Mutating an antibody Fv against the molybdopterin synthase sulfur carrier subunit

The target was the molybdopterin synthase sulfur carrier subunit from Gammaproteobacteria.

Target sequence: MLKILYFARLRDEVGCSKELLQWQDHFASVNDIKTLLNQRGEPWQQAFSDNILHAVNQHVVQSDHAITDGDEIAFFPPVTGG

Starting Fv, numbered sequentially along each chain: VH: QVQLQESGPGLVKPSETLSLTCTVSGGSVDDEEYYWGWIRQPPGKGLEWIGSIILGKITAYNPSLKSRVTISVDTSKNQFSLKMNSMTAADTAVYYCARGKSADYLSDDDDGGSGFAYWGQGTLVTVSS VL: QSALTQPPSVSGAPGQRVAISCTGSSAYIGDDNSVHWYQQLPRTAPKLLIYGNDKRPSGVPDRFSGSQSGTSASLVITGLQPEDEADYFCQSAVKDIAYEVFGTGTKVTVL

Predicted starting complex, target first:
């Protein structure tokens, strides 16, 4: 299972702060999770339509960062710099 | 009003680990609305961002320092800390902690926007044998 | 080397106008980035002077103004005062990785 976290406006837009996602053997990176969540349609498509940052196990990463079963993946808007 | 105070040793031997703590009063370090940063300044030189805690628990690091830096939070003491391994003479600097407000939480009332509006006084760390 | 370049120094007589440039690539300065400016008096911590390209925090005199155009930002001081003698730093962020960047810094000298 992957633990998915939503922060700031993403939490408000998708209507939850967290969910569990079933691990699939073809998952390789954070980008696969973004694609899966986008395929749900609204409200995920709107929530992910702007610049979105990602963290794996509480560290900011880029979308090509590798993931493994049991990881915690967070999604949030840009929060510093403006 | 929020206040930040750096504490830690002023002298570190080469190859050893620096450990600094920023004590926060007048606010909470785990508050999602704010981000908490470490910035350093070698004597006579410019400011270099080391890293920040954002959204109360997520860390972002300067890529050039990432391999030897850890930033952490102690909510029970309302502190956030910096550890930097493998110190060299080039790491001699004044170290500051600072707070900004997360851009997503800004309102019309937020003086300072998403900049680093609050800074500690700074603490000099000298790396010398 | 910093990704945000400022002139090392500028100078002016009291009452004059000085301008400080902050130049980067579109990754650092552009439509998707805000530029902040900090004043650092000798032996003190930096103080936020301008935020969001052009906004002043409470207590900052209106002789300080900021602007951004293209991949460049500018801090302007009009009516230069002796107390404005300080170091000035711009700051922006690289959005894709949450990387904060300070400019190279500019010393303002009041003649």
């Amino acid at each position: 299972m992957l633990k998915i976290l939503y922060f700031a406006r993403l939490r408000d837009e998708v209507g939850c702060s967290k969910e569990l996602l079933q691990w699939q053997d073809h998952f390789a990176s954070v980008n696969d999770i973004k694609t899966l969540l986008n395929q749900r349609g609204e409200p995920w498509q709107q929530a992910f339509s702007d610049n979105i940052l990602h963290a794996v196990n509480q560290h900011v990463v880029q979308s090509d960062h590798a993931i493994t079963d049991g990881d915690e993946i967070a999604f949030f808007p840009p929060v510093t710099g403006g | 009003q929020v206040q930040l105070q750096e504490s830690g040793p002023g002298l570190v031997k080469p190859s050893e680990t620096l450990s600094l703590t920023c004590t926060v009063s007048g606010g909470s370090v785990d508050d999602e609305e704010y981000y908490w940063g470490w910035i350093r300044q070698p004597p006579g030189k410019g400011l270099e961002w080391i890293g920040s805690i954002i959204l109360g628990k997520i860390t972002a690091y300067n890529p050039s320092l990432k391999s030897r830096v850890t930033i952490s939070v102690d909510t029970s003491k309302n502190q956030f800390s910096l550890k930097m391994n493998s110190m060299t003479a080039a790491d001699t600097a004044v170290y500051y902690c600072a707070r900004g407000k997360s851009a997503d939480y800004l309102s019309d009332d937020d003086d300072g926007g998403s900049g680093f509006a609050y800074w500690g006084q700074g603490t000099l760390v000298t790396v010398s044998s | 080397q910093s990704a945000l370049t400022q002139p090392p120094s500028v100078s002016g007589a009291p009452g004059q106008r000085v301008a400080i440039s902050c130049t980067g690539s579109s990754a650092y300065i552009g439509d998707d980035n805000s530029v902040h400016w900090y004043q650092q008096l000798p032996r003190t911590a930096p103080k936020l002077l301008i935020y969001g390209n052009d906004k002043r925090p409470s207590g900052v005199p209106d002789r300080f103004s900021g602007s951004q155009s293209g991949t460049s930002a500018s801090l302007v001081i009009t009516g230069l005062q002796p107390e404005d003698e300080a170091d000035y730093f711009c700051q922006s962020a690289v959005k894709d990785i949450a990387y904060e960047v300070f400019g190279t810094g500019t010393k303002v000298t009041v003649l």

All structures and effects on binding were computed, not measured.

1. The first step put phenylalanine in place of light-chain Ala93 and leucine in place of light-chain Ala98, both in CDR-L3. Ala93 had grazed the target's Thr80 and Gly81, and Ala98 its Leu53 and Val60. The pair was predicted to impair binding and was dropped. Both larger side chains packed against the target, but heavy-chain Ala103 lost its backbone hydrogen bond to target Val79, suggesting that the bulk disturbed the fit nearby.

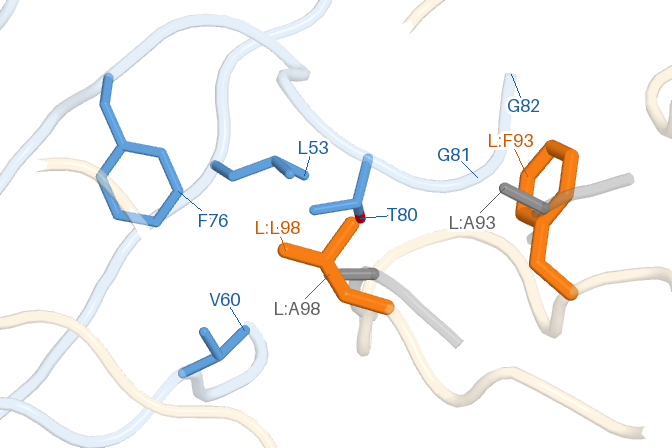
Light-chain Leu98 and Phe93 near target Leu53, Val60 and Thr80 to Gly82, with old side chains gray, new ones orange and target residues blue. Throughout, dashed lines are the polar contacts of just the one model drawn; the description keeps to bonds found in a majority of the models.

2. Tryptophan went in place of heavy-chain Ile54 (CDR-H2), which lay against target Phe76 and Val79, and aspartate in place of light-chain Ser34 (CDR-L1), which lay against target Gly82. This variant was expected to be a much weaker binder and was discarded. Trp54 additionally reached target Val60, while Asp34 only brushed Gly82. The large ring or the new charge could have been responsible.

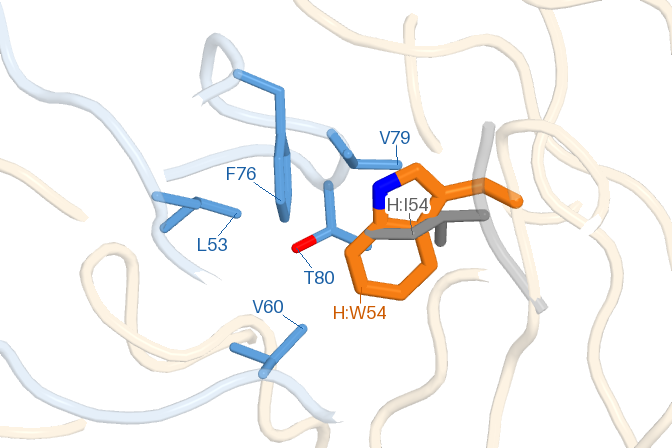
Tryptophan in place of heavy-chain Ile54, with target Val60, Phe76 and Val79.

3. Alanine went in place of heavy-chain Thr59 (CDR-H2), which hydrogen-bonded to target Gln58, His59 and Val60, and glutamine in place of light-chain Glu100 (CDR-L3), which hydrogen-bonded to target Thr80. Predicted binding was about the same, and the working design stayed. Ala59 kept the backbone pairing with Gln58 and Val60, and Gln100 rested against Thr80, so the lost side-chain bonds seemed dispensable.

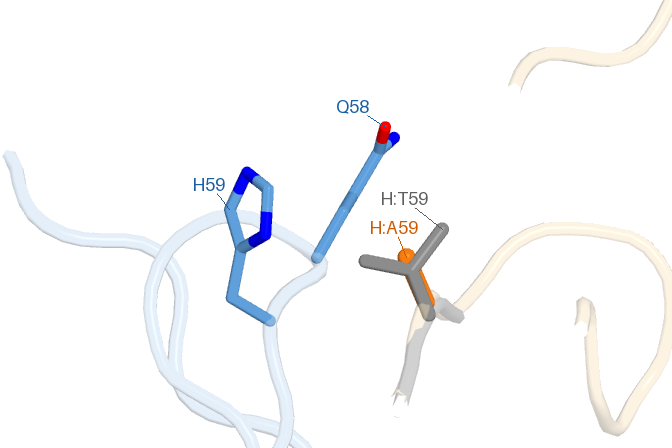
Alanine in place of heavy-chain Thr59, beside target Gln58 and His59.

4. This step put asparagine in place of heavy-chain Leu55 (CDR-H2), which packed against target Phe7, Phe76 and Val79, and serine in place of light-chain His36 (CDR-L1), which skimmed target Gly81. The mutations were predicted to destabilize the complex greatly and were not kept. Asn55 retained only a faint touch on Phe7, and Ser36 had no lasting contact. A small polar amide probably suited this hydrophobic patch poorly.

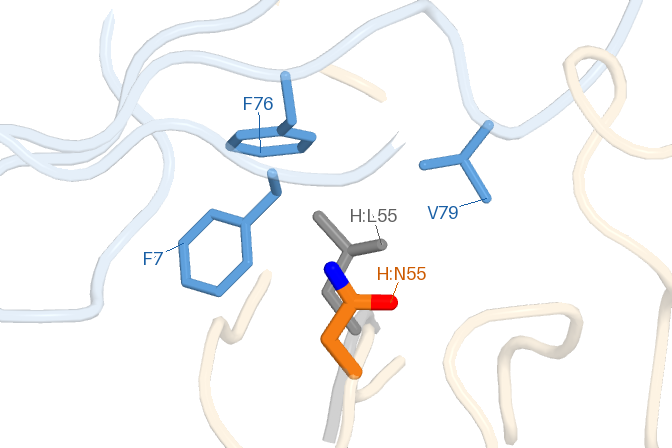
Asparagine in place of heavy-chain Leu55, with target Phe7, Phe76 and Val79.

5. Asparagine went in place of heavy-chain Ser102 (CDR-H3), which rested on target Val79, and threonine in place of light-chain Lys95 (CDR-L3), which grazed target Asn51 and Leu53. Binding was predicted to be essentially unchanged, and neither was adopted. Asn102 still met Val79 and Thr95 remained marginal, consistent with some tolerance at both sites.

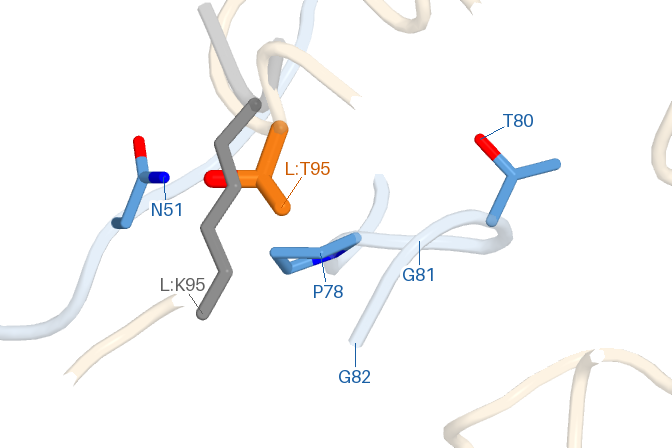
Threonine in place of light-chain Lys95, near target Asn51, Pro78 and Gly81.

6. Next came lysine in place of heavy-chain Tyr35 (CDR-H1) and glycine in place of heavy-chain Ala60 (CDR-H2), which had packed against target Thr80 and Val60, respectively. The variant was predicted to bind far worse and was set aside. Lys35 made no consistent contact, Gly60 hardly reached Val60, and light-chain Glu100 lost its hydrogen bond to Thr80. Removing both packing surfaces was the likely cost.

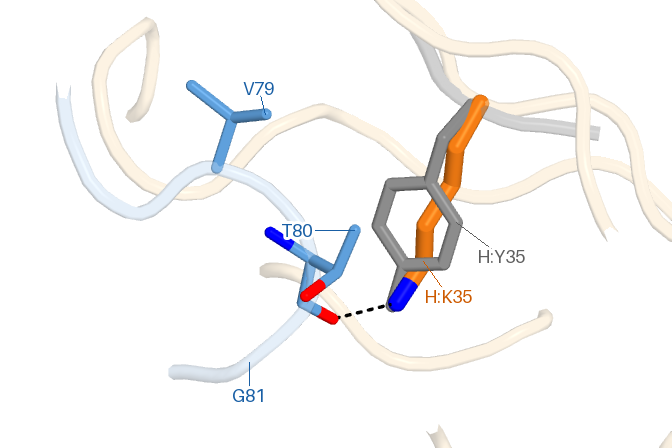
Lysine in place of heavy-chain Tyr35, near target Val79, Thr80 and Gly81.

7. Tyrosine went in place of heavy-chain Leu55, on the target's Phe7, Phe76 and Val79, and glutamate in place of heavy-chain Ala103 (CDR-H3), which touched Val79 and paired with its backbone. The pair was predicted to improve binding and entered the working design. Tyr55 packed against target Phe7, Ala8 and Phe76, while Glu103 kept the backbone pairing and added a hydrogen bond to the backbone of target Gly81. Aromatic packing, the added bond or both may have helped.

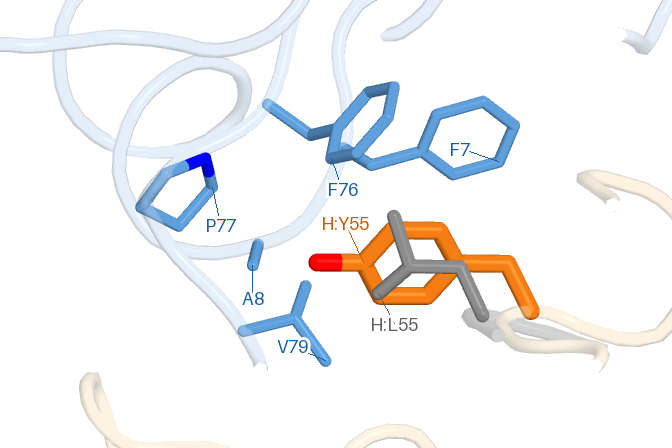
Tyrosine in place of heavy-chain Leu55, with target Phe7, Ala8, Phe76 and Val79.

8. In CDR-H3, arginine went in place of heavy-chain Ser102, on target Val79, and methionine in place of heavy-chain Asp104, which formed a salt bridge with target Arg9 and touched Pro77. A much weaker binder was expected, so the working design stood. Arg102 hydrogen-bonded to the backbone of target Pro77 and Pro78, but the salt bridge disappeared, as did heavy-chain Glu103's backbone bond to Val79. Losing an acid and adding a base near Arg9 was plausibly unfavorable.

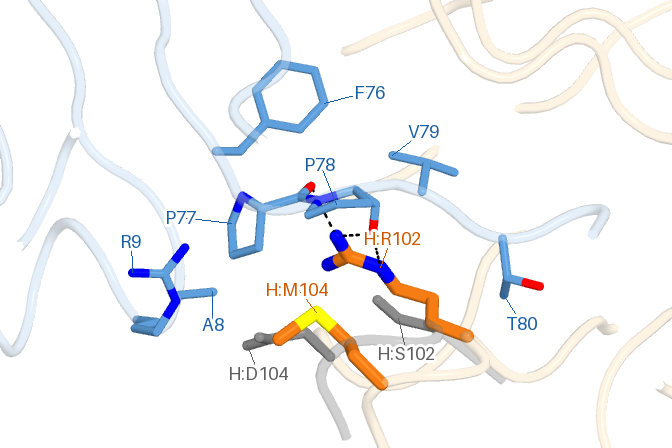
Heavy-chain Arg102 and Met104, with target Arg9, Pro77, Pro78 and Val79.

9. This step put leucine in place of heavy-chain Ile54, now touching target Val79, and isoleucine in place of heavy-chain Tyr55, on target Phe7, Ala8 and Phe76. These mutations were predicted to destabilize the complex and were dropped. Leu54 reached Phe76, but Ile55 missed Ala8, and CDR-H3 lost both the Arg9 salt bridge and the Val79 backbone pairing. The tyrosine ring may have helped seat that neighboring loop.

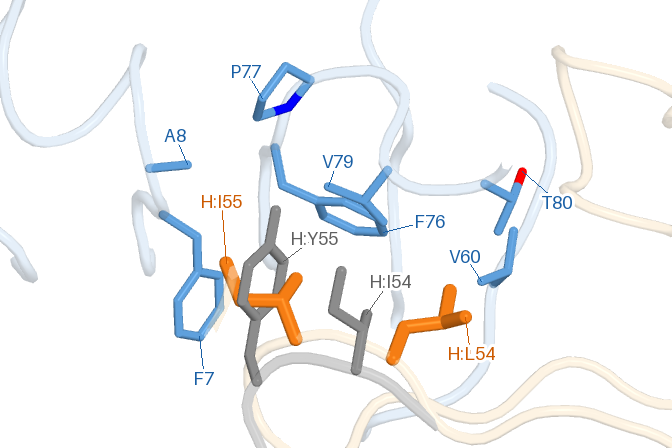
Heavy-chain Ile55 and Leu54, with target Phe7, Ala8, Phe76 and Val79.

10. Tyrosine went in place of heavy-chain Ile58 (CDR-H2), nestled among target Phe7, Ala55, Gln58 and Phe76, and valine in place of light-chain Asp96 (CDR-L3), which brushed target Leu53, Val61 and Gln62. Binding was predicted to be severely impaired, and neither was retained. Tyr58 kept its neighbors and added target Ala74, Val96 stayed peripheral, and heavy-chain Tyr55 left target Ala8. The contacts gave no clear explanation, though the ring may have been too large.

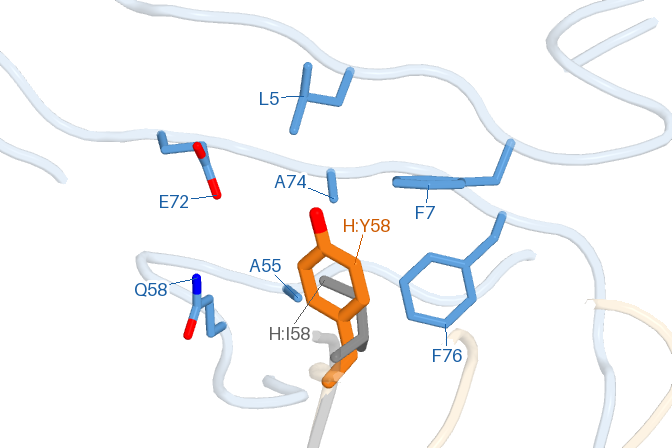
Tyrosine in place of heavy-chain Ile58, among target Phe7, Ala55, Gln58, Ala74 and Phe76.

11. Valine went in place of heavy-chain Thr59, hydrogen-bonded to target Gln58, His59 and Val60, and asparagine in place of heavy-chain Gly113 (CDR-H3), which had no regular target contact. The predicted stability of the complex hardly moved, and the working design was left alone. Val59 preserved the backbone pairing and leaned on His59, while Asn113 stayed clear. As in step 3, the backbone at position 59 seemed to matter more than the hydroxyl.

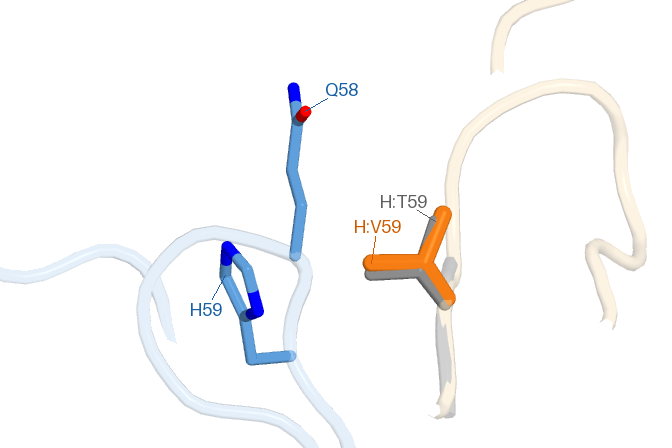
Valine in place of heavy-chain Thr59, beside target Gln58 and His59.

12. A single mutation put phenylalanine in place of heavy-chain Ile54, which packed against target Val79. The result was expected to be a stronger binder and became the working design. Phe54 covered both Val79 and Thr80, heavy-chain Tyr55 now met Val79, and heavy-chain Ser114 gained a backbone pairing with target Gly82. The flat ring probably helped settle the target's C-terminal tail against the antibody.

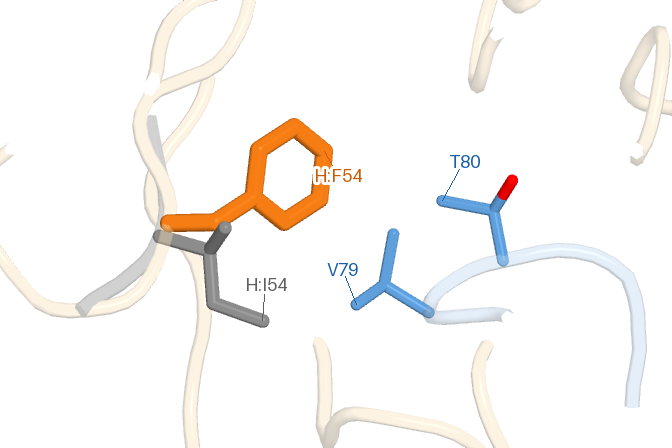
Phenylalanine in place of heavy-chain Ile54, with target Val79 and Thr80.

13. Leucine then went in place of heavy-chain Phe54, which spanned target Val79 and Thr80. This variant was predicted to bind worse, so phenylalanine stayed. Leu54 touched only Val79, and heavy-chain Ser114 lost its hydrogen bonds to target Gly82. With step 12, this suggested that the ring's shape and reach mattered beyond simple hydrophobicity.

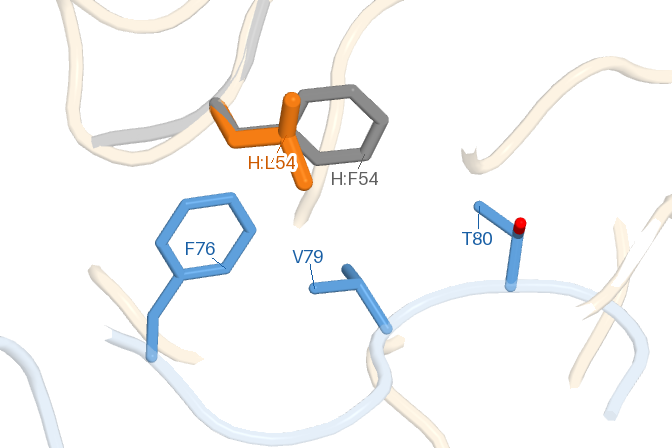
Leucine in place of heavy-chain Phe54, with target Phe76, Val79 and Thr80.

14. Phenylalanine went in place of heavy-chain Tyr61 (CDR-H2), which rested on target His59, and glycine in place of heavy-chain Ser114 (CDR-H3), which hydrogen-bonded to target Gly81 and Gly82. Together they were predicted to stabilize the complex and were carried forward. Phe61 still met His59, and Gly114 kept only the backbone pairing with Gly82. The contacts did not explain the gain, although glycine may have eased the loop's fit around the tail.

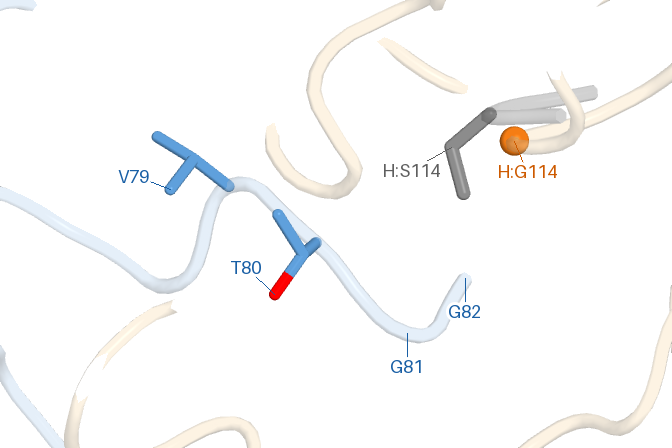
Glycine in place of heavy-chain Ser114, near target Gly81 and Gly82.

15. Isoleucine went in place of heavy-chain Tyr55, on target Phe7, Ala8, Phe76 and Val79, and tryptophan in place of heavy-chain Asp104, which bridged to target Arg9 and contacted Pro77 and Pro78. The variant was predicted to bind far worse and was discarded. Ile55 kept only Phe7, while Trp104 spread over tyrosine's former patch without replacing the salt bridge. Its broad packing apparently could not make up for losing the tyrosine and the acid.

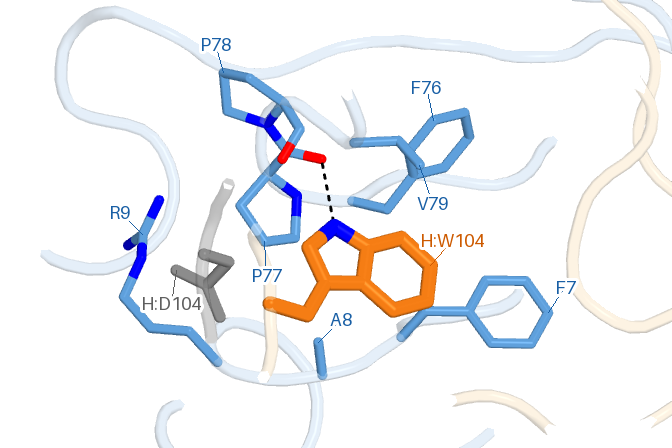
Tryptophan in place of heavy-chain Asp104, with target Phe7, Arg9, Phe76 and Pro77 to Val79.

The best design came from step 14 and was predicted to bind far better than the start, with a confidently modelled interface. It carried heavy-chain Phe54, Tyr55, Phe61, Glu103 and Gly114, and an unchanged light chain.

Final sequence: VH: QVQLQESGPGLVKPSETLSLTCTVSGGSVDDEEYYWGWIRQPPGKGLEWIGSIFYGKITAFNPSLKSRVTISVDTSKNQFSLKMNSMTAADTAVYYCARGKSEDYLSDDDDGGGGFAYWGQGTLVTVSS VL: QSALTQPPSVSGAPGQRVAISCTGSSAYIGDDNSVHWYQQLPRTAPKLLIYGNDKRPSGVPDRFSGSQSGTSASLVITGLQPEDEADYFCQSAVKDIAYEVFGTGTKVTVL

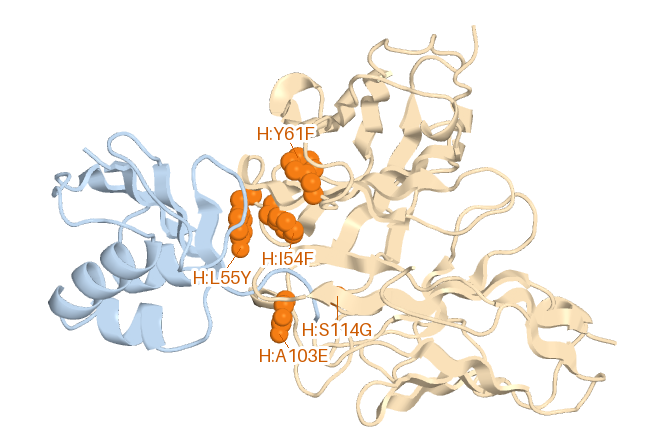
The final complex, with the target pale blue, the antibody pale orange and side chains differing from the start as orange spheres.

For this target, the predictions favored hydrophobic cover from CDR-H2 over Phe7, Phe76, Val79 and Thr80. That meant phenylalanine at heavy-chain 54, the only position tested alone, with tyrosine at 55 and isoleucine at 58. Heavy-chain Tyr35 and Ala60 appeared worth keeping against target Thr80 and Val60, as did heavy-chain Glu32 and Asp104 opposite target Arg11 and Arg9, although Glu32 was never varied.

Backbone hydrogen bonds anchored heavy-chain 59 to target Gln58 and Val60, heavy-chain 103 to Val79, and heavy-chain 114 to Gly82. Position 59 tolerated threonine, alanine or valine, while the favored design had glutamate at 103 and glycine at 114.

The predictions disfavored leucine at heavy-chain 54. Less certainly, because the mutations came in pairs, they argued against tryptophan there, asparagine or isoleucine at 55, tyrosine at 58, removal of the acid at 104, and added bulk at light-chain 93 and 98. Extra contacts alone did not reliably improve predicted binding.